The target is small ribosomal subunit protein bS16.

Target sequence: MVTIRLARGGSKKRPFYHLTVTNSRNARDGRFVERVGFFNPIAAGAEVKLSVNQERVTYWLSQGAQPSERVAQLLKEAAKAAA

Starting minibinder sequence: MSEEEKIKLYLEESEKFFKEALRKLEKASSLEEIKVIVEEMVSFAKEREPESAKFIEINGNARLAEGDFAAAKDAIRNYIEDFIDFYREELRKR

This is the structural model for those sequences.
């Protein structure tokens, strides 16, 4: 199954998250396919909190990719901000 | 080359690049040196992962503009380490 999920590097108190497309049914489970955005929950000043590549997200959704609940919420927020 | 092989090569090259960027950052002694490292990371990521390049450029330059060398170095280190950990974990799954 192809999913769009949040992935975090594993180390620091200043986290950011990658919005990643993964394929869990490849011969090697949970394989990264493409990064389609980022989410920095502690963005400050001129930092960008949420960025989504809408073209790539739309493509993957059209291919049946399933966003996680958290990603679905972030995609809705990104769409509202772009409006 | 198959799509799977292209992705694996990309992950390997990216991990190698960001490990070298971390090594350079740990040796950096000025905001100008950190700025050069940020520019190299943006250039590396631009074609392959434009959203990562955008993240690095905007957030890295925002931290540099604050003018606090220690804070900027720490923030940029955190970005680089998160990228390295991501690439390493994705390679481990393969």
């Amino acid at each position: 199954m192809v999913t769009i999920r949040l992935a975090r590097g594993g180390s620091k108190k200043r986290p950011f998250y990658h919005l990643t497309v993964t394929n869990s049914r490849n011969a090697r489970d949970g394989r990264f396919v493409e990064r389609v955005g980022f989410f920095n929950p502690i963005a400050a000043g001129a930092e960008v909190k949420l960025s989504v590549n809408q073209e790539r997200v739309t493509y993957w959704l059209s291919q049946g990719a399933q966003p996680s609940e958290r990603v679905a919420q972030l995609l809705k927020e990104a769409a509202k901000a772009a409006a | 080359m198959s799509e799977e092989e292209k992705i694996k090569l990309y992950l390997e090259e990216s991990e190698k690049f960001f490990k070298e960027a971390l090594r350079k950052l740990e040796k950096a002694s000025s905001l100008e040196e950190i700025k050069v490292i940020v520019e190299e990371m943006v250039s590396f990521a631009k074609e392959r992962e434009p959203e990562s390049a955008k993240f690095i450029e905007i957030n890295g330059n925002a931290r540099l503009a604050e003018g606090d060398f220690a804070a900027a170095k720490d923030a940029i280190r955190n970005y680089i380490e998160d990228f390295i950990d991501f690439y390493r974990e994705e390679l481990r799954k393969r």

Every structure here is a prediction, and every binding outcome is inferred from those structures without any measurement.

## Variant 1: F83M

What happens when F83M replaces an aromatic ring in the binder's fourth helix with a flexible chain? Predicted affinity increases, and this variant becomes the parent, the design that receives the next swaps. Phe83 lies against the target's Phe16, His18 and Arg35, whereas Met83 meets its Phe38. Binder Ser52 also reaches Phe38, while giving up a hydrogen bond to Arg35. The benefit may come from this wider resettling as much as from methionine itself.

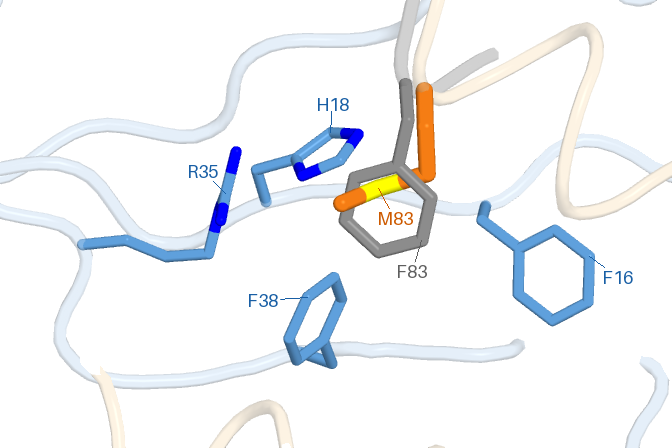
F83M with target Phe16, His18, Arg35 and Phe38, showing the old side chain in gray, the new one in orange and target residues in blue. Here and below, any dashes link polar atoms that lie close in one sampled model; the text follows the consensus of the predictions, so the two can differ.

## Variant 2: I58Y+D85E

How does the binder respond to larger side chains in helices 3 and 4, through I58Y+D85E? It is predicted to bind more weakly, so the parent stays. Binder Tyr58 touches target Val48 just as isoleucine does, and neither acid at position 85 has a lasting partner. Elsewhere, binder Glu51 and Asn78 lose hydrogen bonds to the target's Val52 backbone and Ser11, respectively. The added bulk finds nothing new, though neither swap can be blamed alone.

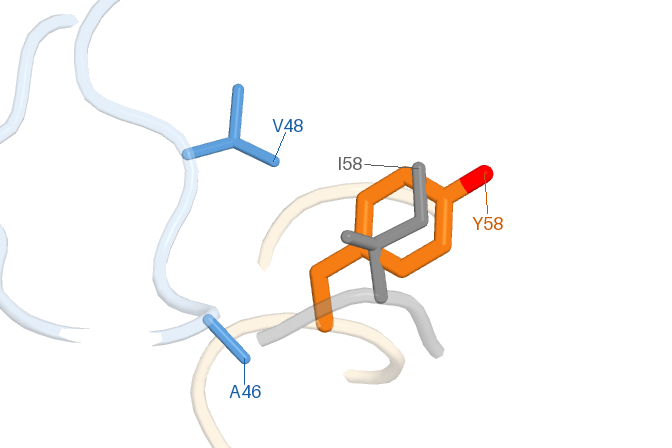
I58Y beside target Ala46 and Val48.

## Variant 3: D85N+F86L

What does D85N+F86L do by removing a charge and a ring from helix 4? The pair is predicted to weaken binding and is set aside. Binder position 85 remains unengaged, but Phe86 spans the target's Ala7, His18, Thr20, Phe32 and Arg35, of which Leu86 retains only His18. A broad ring plausibly covers these strands better than leucine can, although the two swaps are not tested separately.

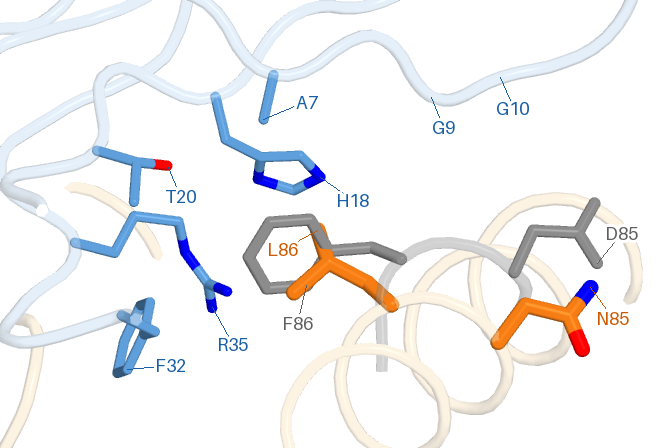
D85N+F86L among target residues including Ala7, His18, Thr20, Phe32 and Arg35.

## Variant 4: R63N

Does the charge that R63N removes from helix 3 matter? Predicted affinity hardly moves, and the parent keeps arginine. Binder Arg63 forms a salt bridge with target Glu47 but also sits near the positive charge of target Arg14. Neutral Asn63 hydrogen-bonds to Glu47 instead. Giving up an attraction and a repulsion together may leave the balance about even.

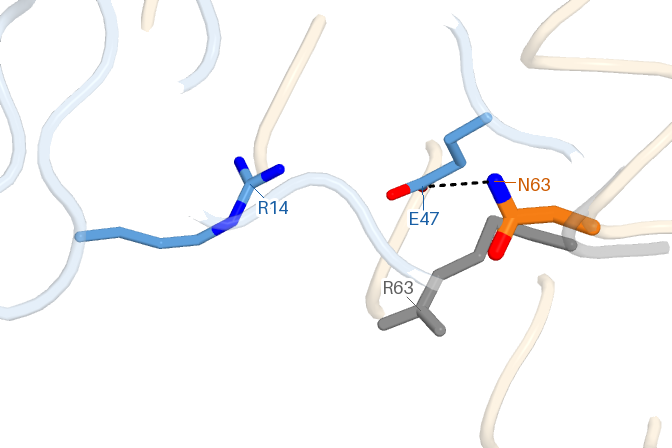
R63N with target Arg14 and Glu47.

## Variant 5: N78W

What comes of placing a large ring system in helix 4 with N78W? Binding is predicted to stay about the same, so the swap is not kept. Binder Asn78 hydrogen-bonds to the target's Ser11 and Arg14 backbone, while Trp78 rests against Gly10, Arg14 and Phe16 in that loop. Binder Tyr79 and Asp82 both lose touch with Phe16, which suggests that tryptophan largely trades one set of contacts for another.

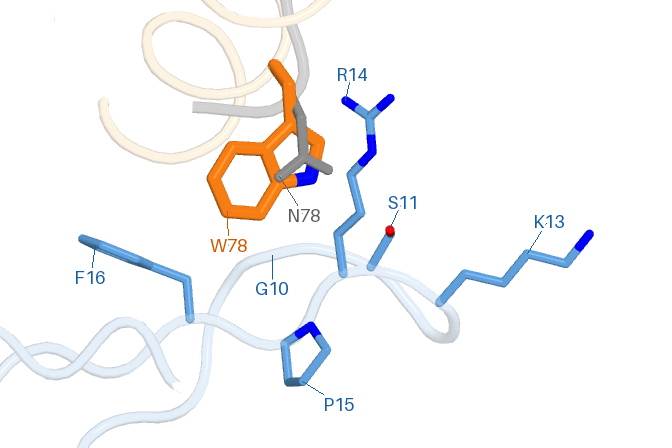
N78W alongside target residues including Gly10, Ser11, Arg14 and Phe16.

## Variant 6: D82S

How does D82S, a change from acid to small hydroxyl in helix 4, fare? It leaves predicted affinity essentially level, and Asp82 stays. The binder's aspartate hydrogen-bonds to the target's Gly9 backbone and His18, and touches its Phe16. Serine keeps the His18 bond and still lies against Gly9, while binder Met83 gains contact with target Arg35. In this parent, that appears to be enough.

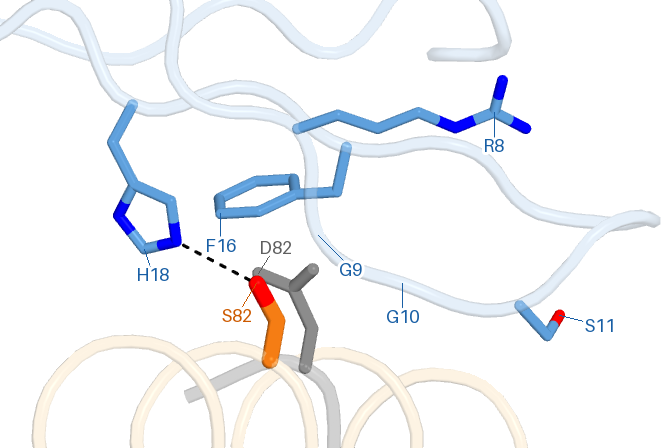
D82S near target residues including Gly9, Phe16 and His18.

## Variant 7: N78Y

Would tyrosine act differently from tryptophan in helix 4, as N78Y? Again there is no clear change in predicted binding, and the parent retains Asn78. Binder Tyr78 leans on the target's Gly10 and Arg14 and preserves the hydrogen bond to the Arg14 backbone, but drops the one to Ser11. With either ring, added surface contact seems only to make up for what is lost.

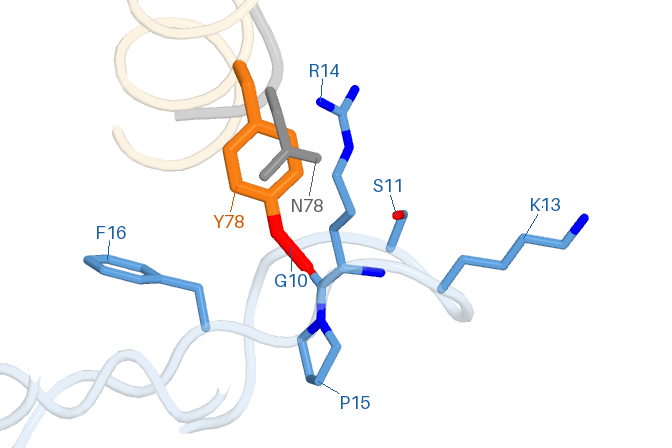
N78Y with target residues including Gly10, Ser11 and Arg14.

## Variant 8: E49V

What follows when E49V puts a branched hydrophobic residue in the binder loop before helix 3? Predicted affinity decreases sharply, and the swap is dropped. Binder Glu49 lies along target Arg35 and forms a salt bridge with it. With valine, the binder cannot be placed reliably on the target, so there are no new contacts to interpret. Losing the arginine's charge partner is a reasonable, though unconfirmed, explanation.

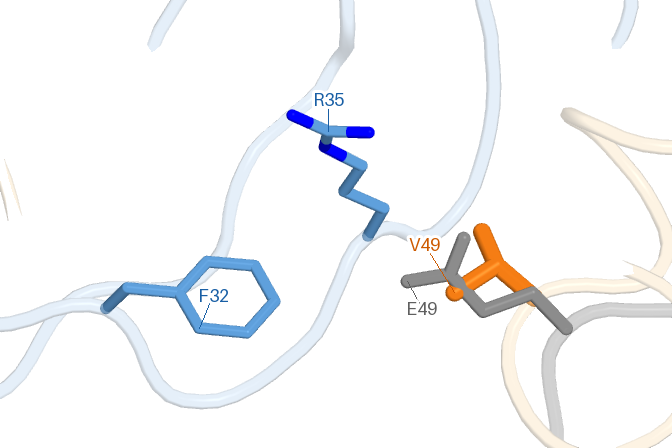
E49V with target Phe32 and Arg35.

## Variant 9: E51H

How does E51H, exchanging an acid for an imidazole ring early in helix 3, turn out? The variant is predicted to bind more tightly and becomes the parent. Like glutamate, binder His51 touches the target's Ser51, Val52 and Asn53 and hydrogen-bonds to Ser51, but its backbone partner shifts from Val52 to Asn53. Binder Ile7 and Phe55 also gain contact with target Phe32 and Val48, respectively. A compact ring that can donate or accept hydrogen bonds may suit this strand end better.

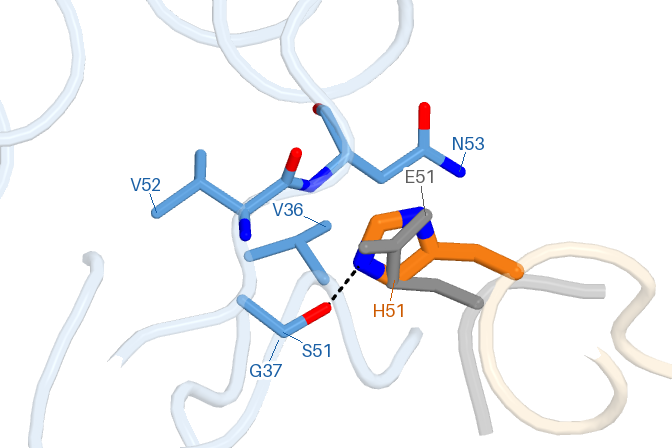
E51H beside target Val36, Gly37, Ser51, Val52 and Asn53.

## Variant 10: N59S

What is the effect of N59S, which shortens a polar side chain in helix 3? It is predicted to weaken binding greatly, so Asn59 remains. Both binder residues touch target Glu47 and hydrogen-bond to the Val48 backbone, so the local contacts do not explain the drop. Farther off, binder His51 loses its bond to target Ser51, and binder Phe86 leaves target Ala7. Perhaps keeping the backbone bond with a shorter side chain shifts the whole binder.

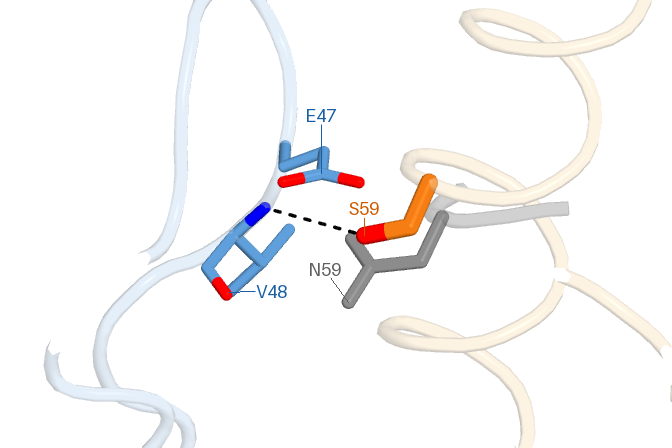
N59S next to target Glu47 and Val48.

## Variant 11: M83F+K93R

Where does M83F+K93R lead, restoring one ring in helix 4 and changing a basic residue near its end? Predicted affinity increases, and both swaps carry forward. Binder Met83 now only grazes the target's His18, Arg35 and Phe38, whereas Phe83 sits firmly against them. Binder Arg93, like lysine, is near target Arg5, but adds a salt bridge to target Asp29 and a hydrogen bond to the Gly30 backbone.

Arginine's broad charged group suits such paired interactions, yet neither swap can take the credit alone. Since methionine is favored in the starting design, the preference at position 83 may depend on its surroundings.

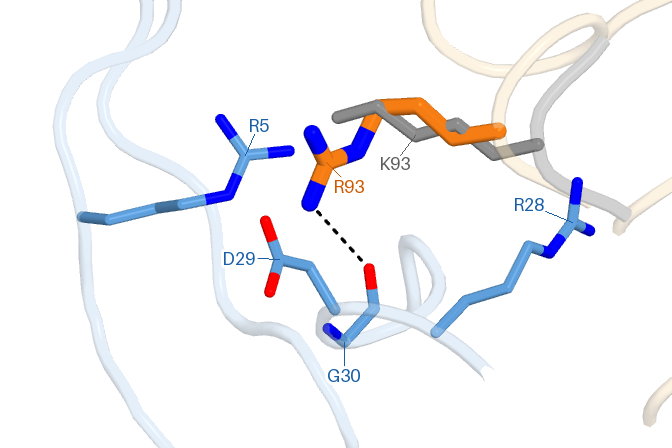
K93R with target Arg5, Arg28, Asp29 and Gly30.

## Variant 12: R94Q

Does neutralizing the binder's last side chain with R94Q make a difference? Predicted binding is practically unchanged, and the parent stands. Binder Arg94 hydrogen-bonds to the backbone of target Phe32 while lying close to the similarly charged target Arg31. Gln94 only brushes those residues, so relief from repulsion may offset the missing bond.

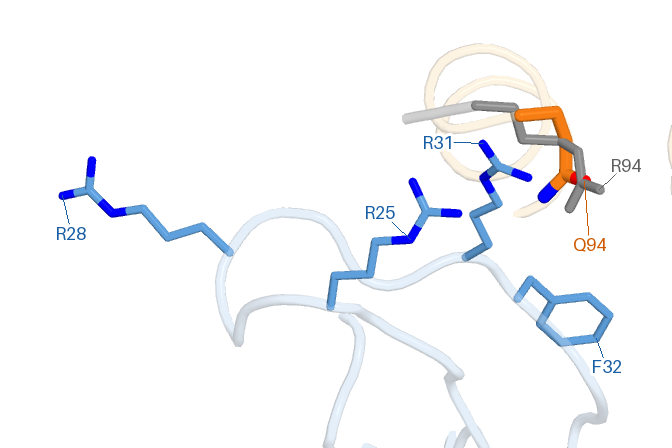
R94Q near target Arg25, Arg28, Arg31 and Phe32.

## Variant 13: S52I+R94Q

What if that swap comes with a change in helix 3, as S52I+R94Q? This variant is predicted to bind far more weakly and is discarded. Gln94 behaves as before, and its neutral result alone points to S52I. Binder Ser52 hydrogen-bonds to target Arg35 and nestles against Phe38, whereas Ile52 merely presses on Arg35. Binder Tyr10 loses its bond to that arginine too. The site probably needs a small polar side chain.

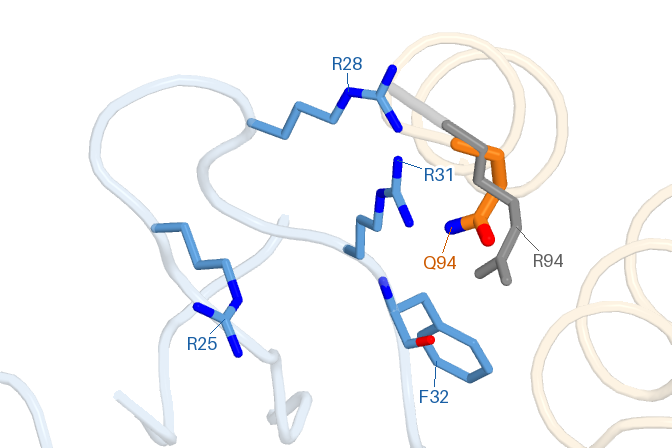
The R94Q swap of this pair, with target Arg25, Arg28, Arg31 and Phe32.

## Variant 14: A45L

How does enlarging a helix 2 side chain with A45L play out? The swap is predicted to strengthen binding and joins the parent. Binder Ala45 has no persistent target contact, and Leu45 only skims target Arg35. Binder Tyr10 even loses its contacts with target Phe32 and Arg35, so the interface does not account for the gain. Leucine might instead improve packing between the binder's own helices.

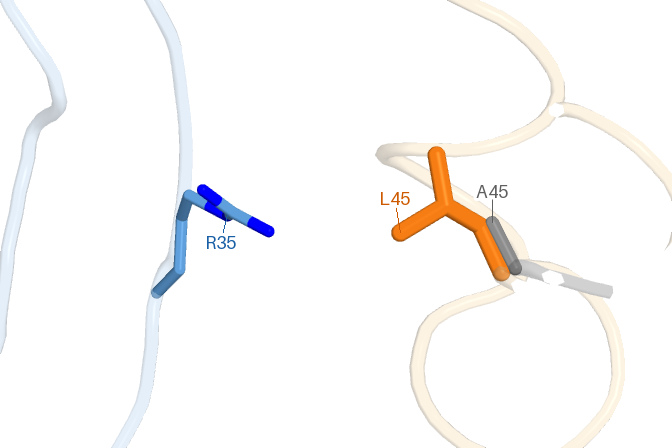
A45L with target Arg35.

## Variant 15: R63P

What does proline do in helix 3, introduced by R63P? Predicted affinity decreases steeply, and Arg63 stays. Binder Pro63 scarcely reaches target Glu47, losing the salt bridge, while binder Asn78 and Asp82 lose polar links to target Arg14. Because asparagine is tolerated here in an earlier parent, charge loss alone is an unlikely cause. Proline lacks a backbone hydrogen-bond donor and probably distorts the helix.

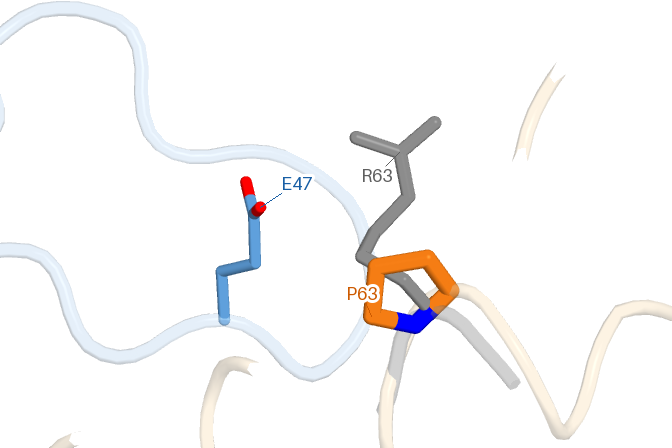
R63P beside target Glu47.

## Variant 16: I58A

How much changes when I58A trims a helix 3 side chain to a methyl group? Predicted affinity holds roughly steady, so the parent keeps Ile58. Either binder residue makes only glancing contact with target Val48, and with alanine, binder Phe55 and Asn59 close in on that valine. Position 58 appears peripheral, with neighbors able to cover for it.

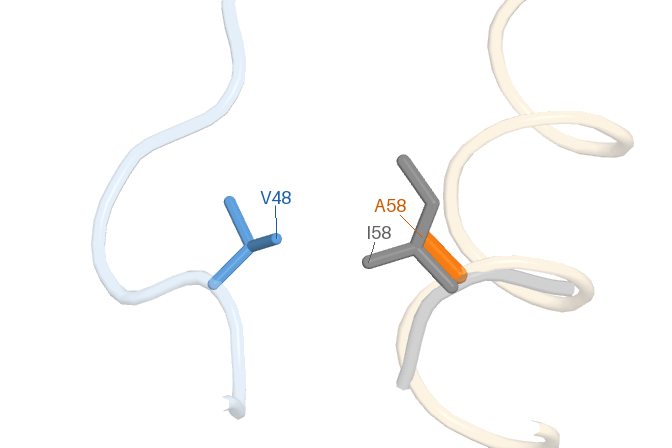
I58A next to target Val48.

## Variant 17: D82S

What does D82S do in helix 4 of the current parent? This time it is predicted to weaken binding substantially, and it is rejected. Binder Asp82 now forms a salt bridge with target Arg14 and lies against Gly9, Gly10 and Phe16. Serine keeps only Gly9 and Phe16, and binder Asn78 also loses its hydrogen bond to Arg14. The earlier parent has no such bridge to lose, which may explain why the same swap is harmless there.

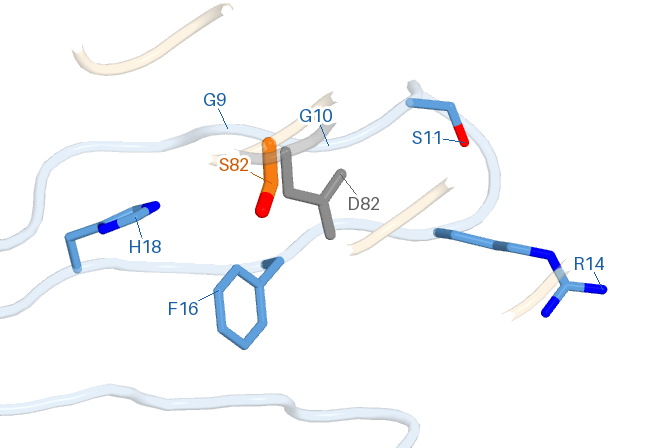
D82S among target residues including Gly9, Gly10, Arg14 and Phe16.

## What the predictions favor

The best design is variant 14, which differs from the start by A45L+E51H+K93R and is predicted to bind far more tightly.

Its sequence is: MSEEEKIKLYLEESEKFFKEALRKLEKASSLEEIKVIVEEMVSFLKEREPHSAKFIEINGNARLAEGDFAAAKDAIRNYIEDFIDFYREELRRR

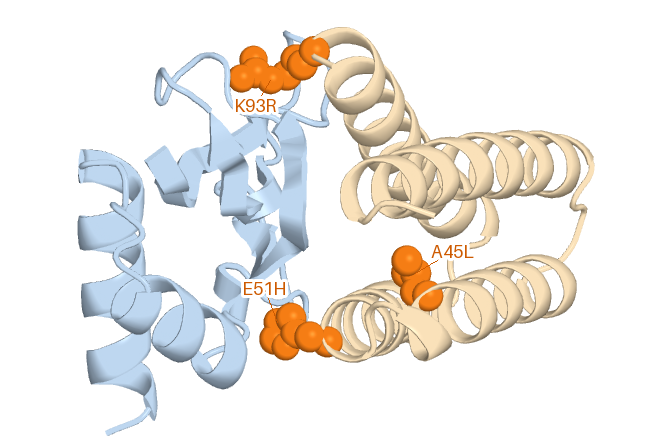
The final complex, with the target in pale blue, the binder in pale orange and the side chains changed by A45L+E51H+K93R as orange spheres.

The predictions favor an aromatic center. Binder Phe55, Tyr79, Phe83 and Phe86 cover a target surface built around Phe16, His18, Phe32 and Phe38, although methionine can serve at 83 in some settings. Binder Ile7 and Leu11 add hydrophobic contact with target Phe32, and leucine is preferred to alanine at binder position 45.

Around that center, they favor well-matched polar groups on the binder: an acid at 49 and a small hydroxyl at 52 for target Arg35, histidine at 51 for the target's Ser51 to Asn53 stretch, asparagine at 59 for its Val48 backbone, and aspartate at 82 for its Arg14. Arginine at 93 reaches the target's Arg28 to Gly30 loop, though its benefit is not isolated.

Binder positions 58, 63, 78 and 94 accept some substitutions with little predicted effect. The swaps to avoid are those that make 49 or 52 hydrophobic, shorten 59, put proline at 63, remove the acid at 82 once it pairs with target Arg14, or, less certainly, take the ring from 86.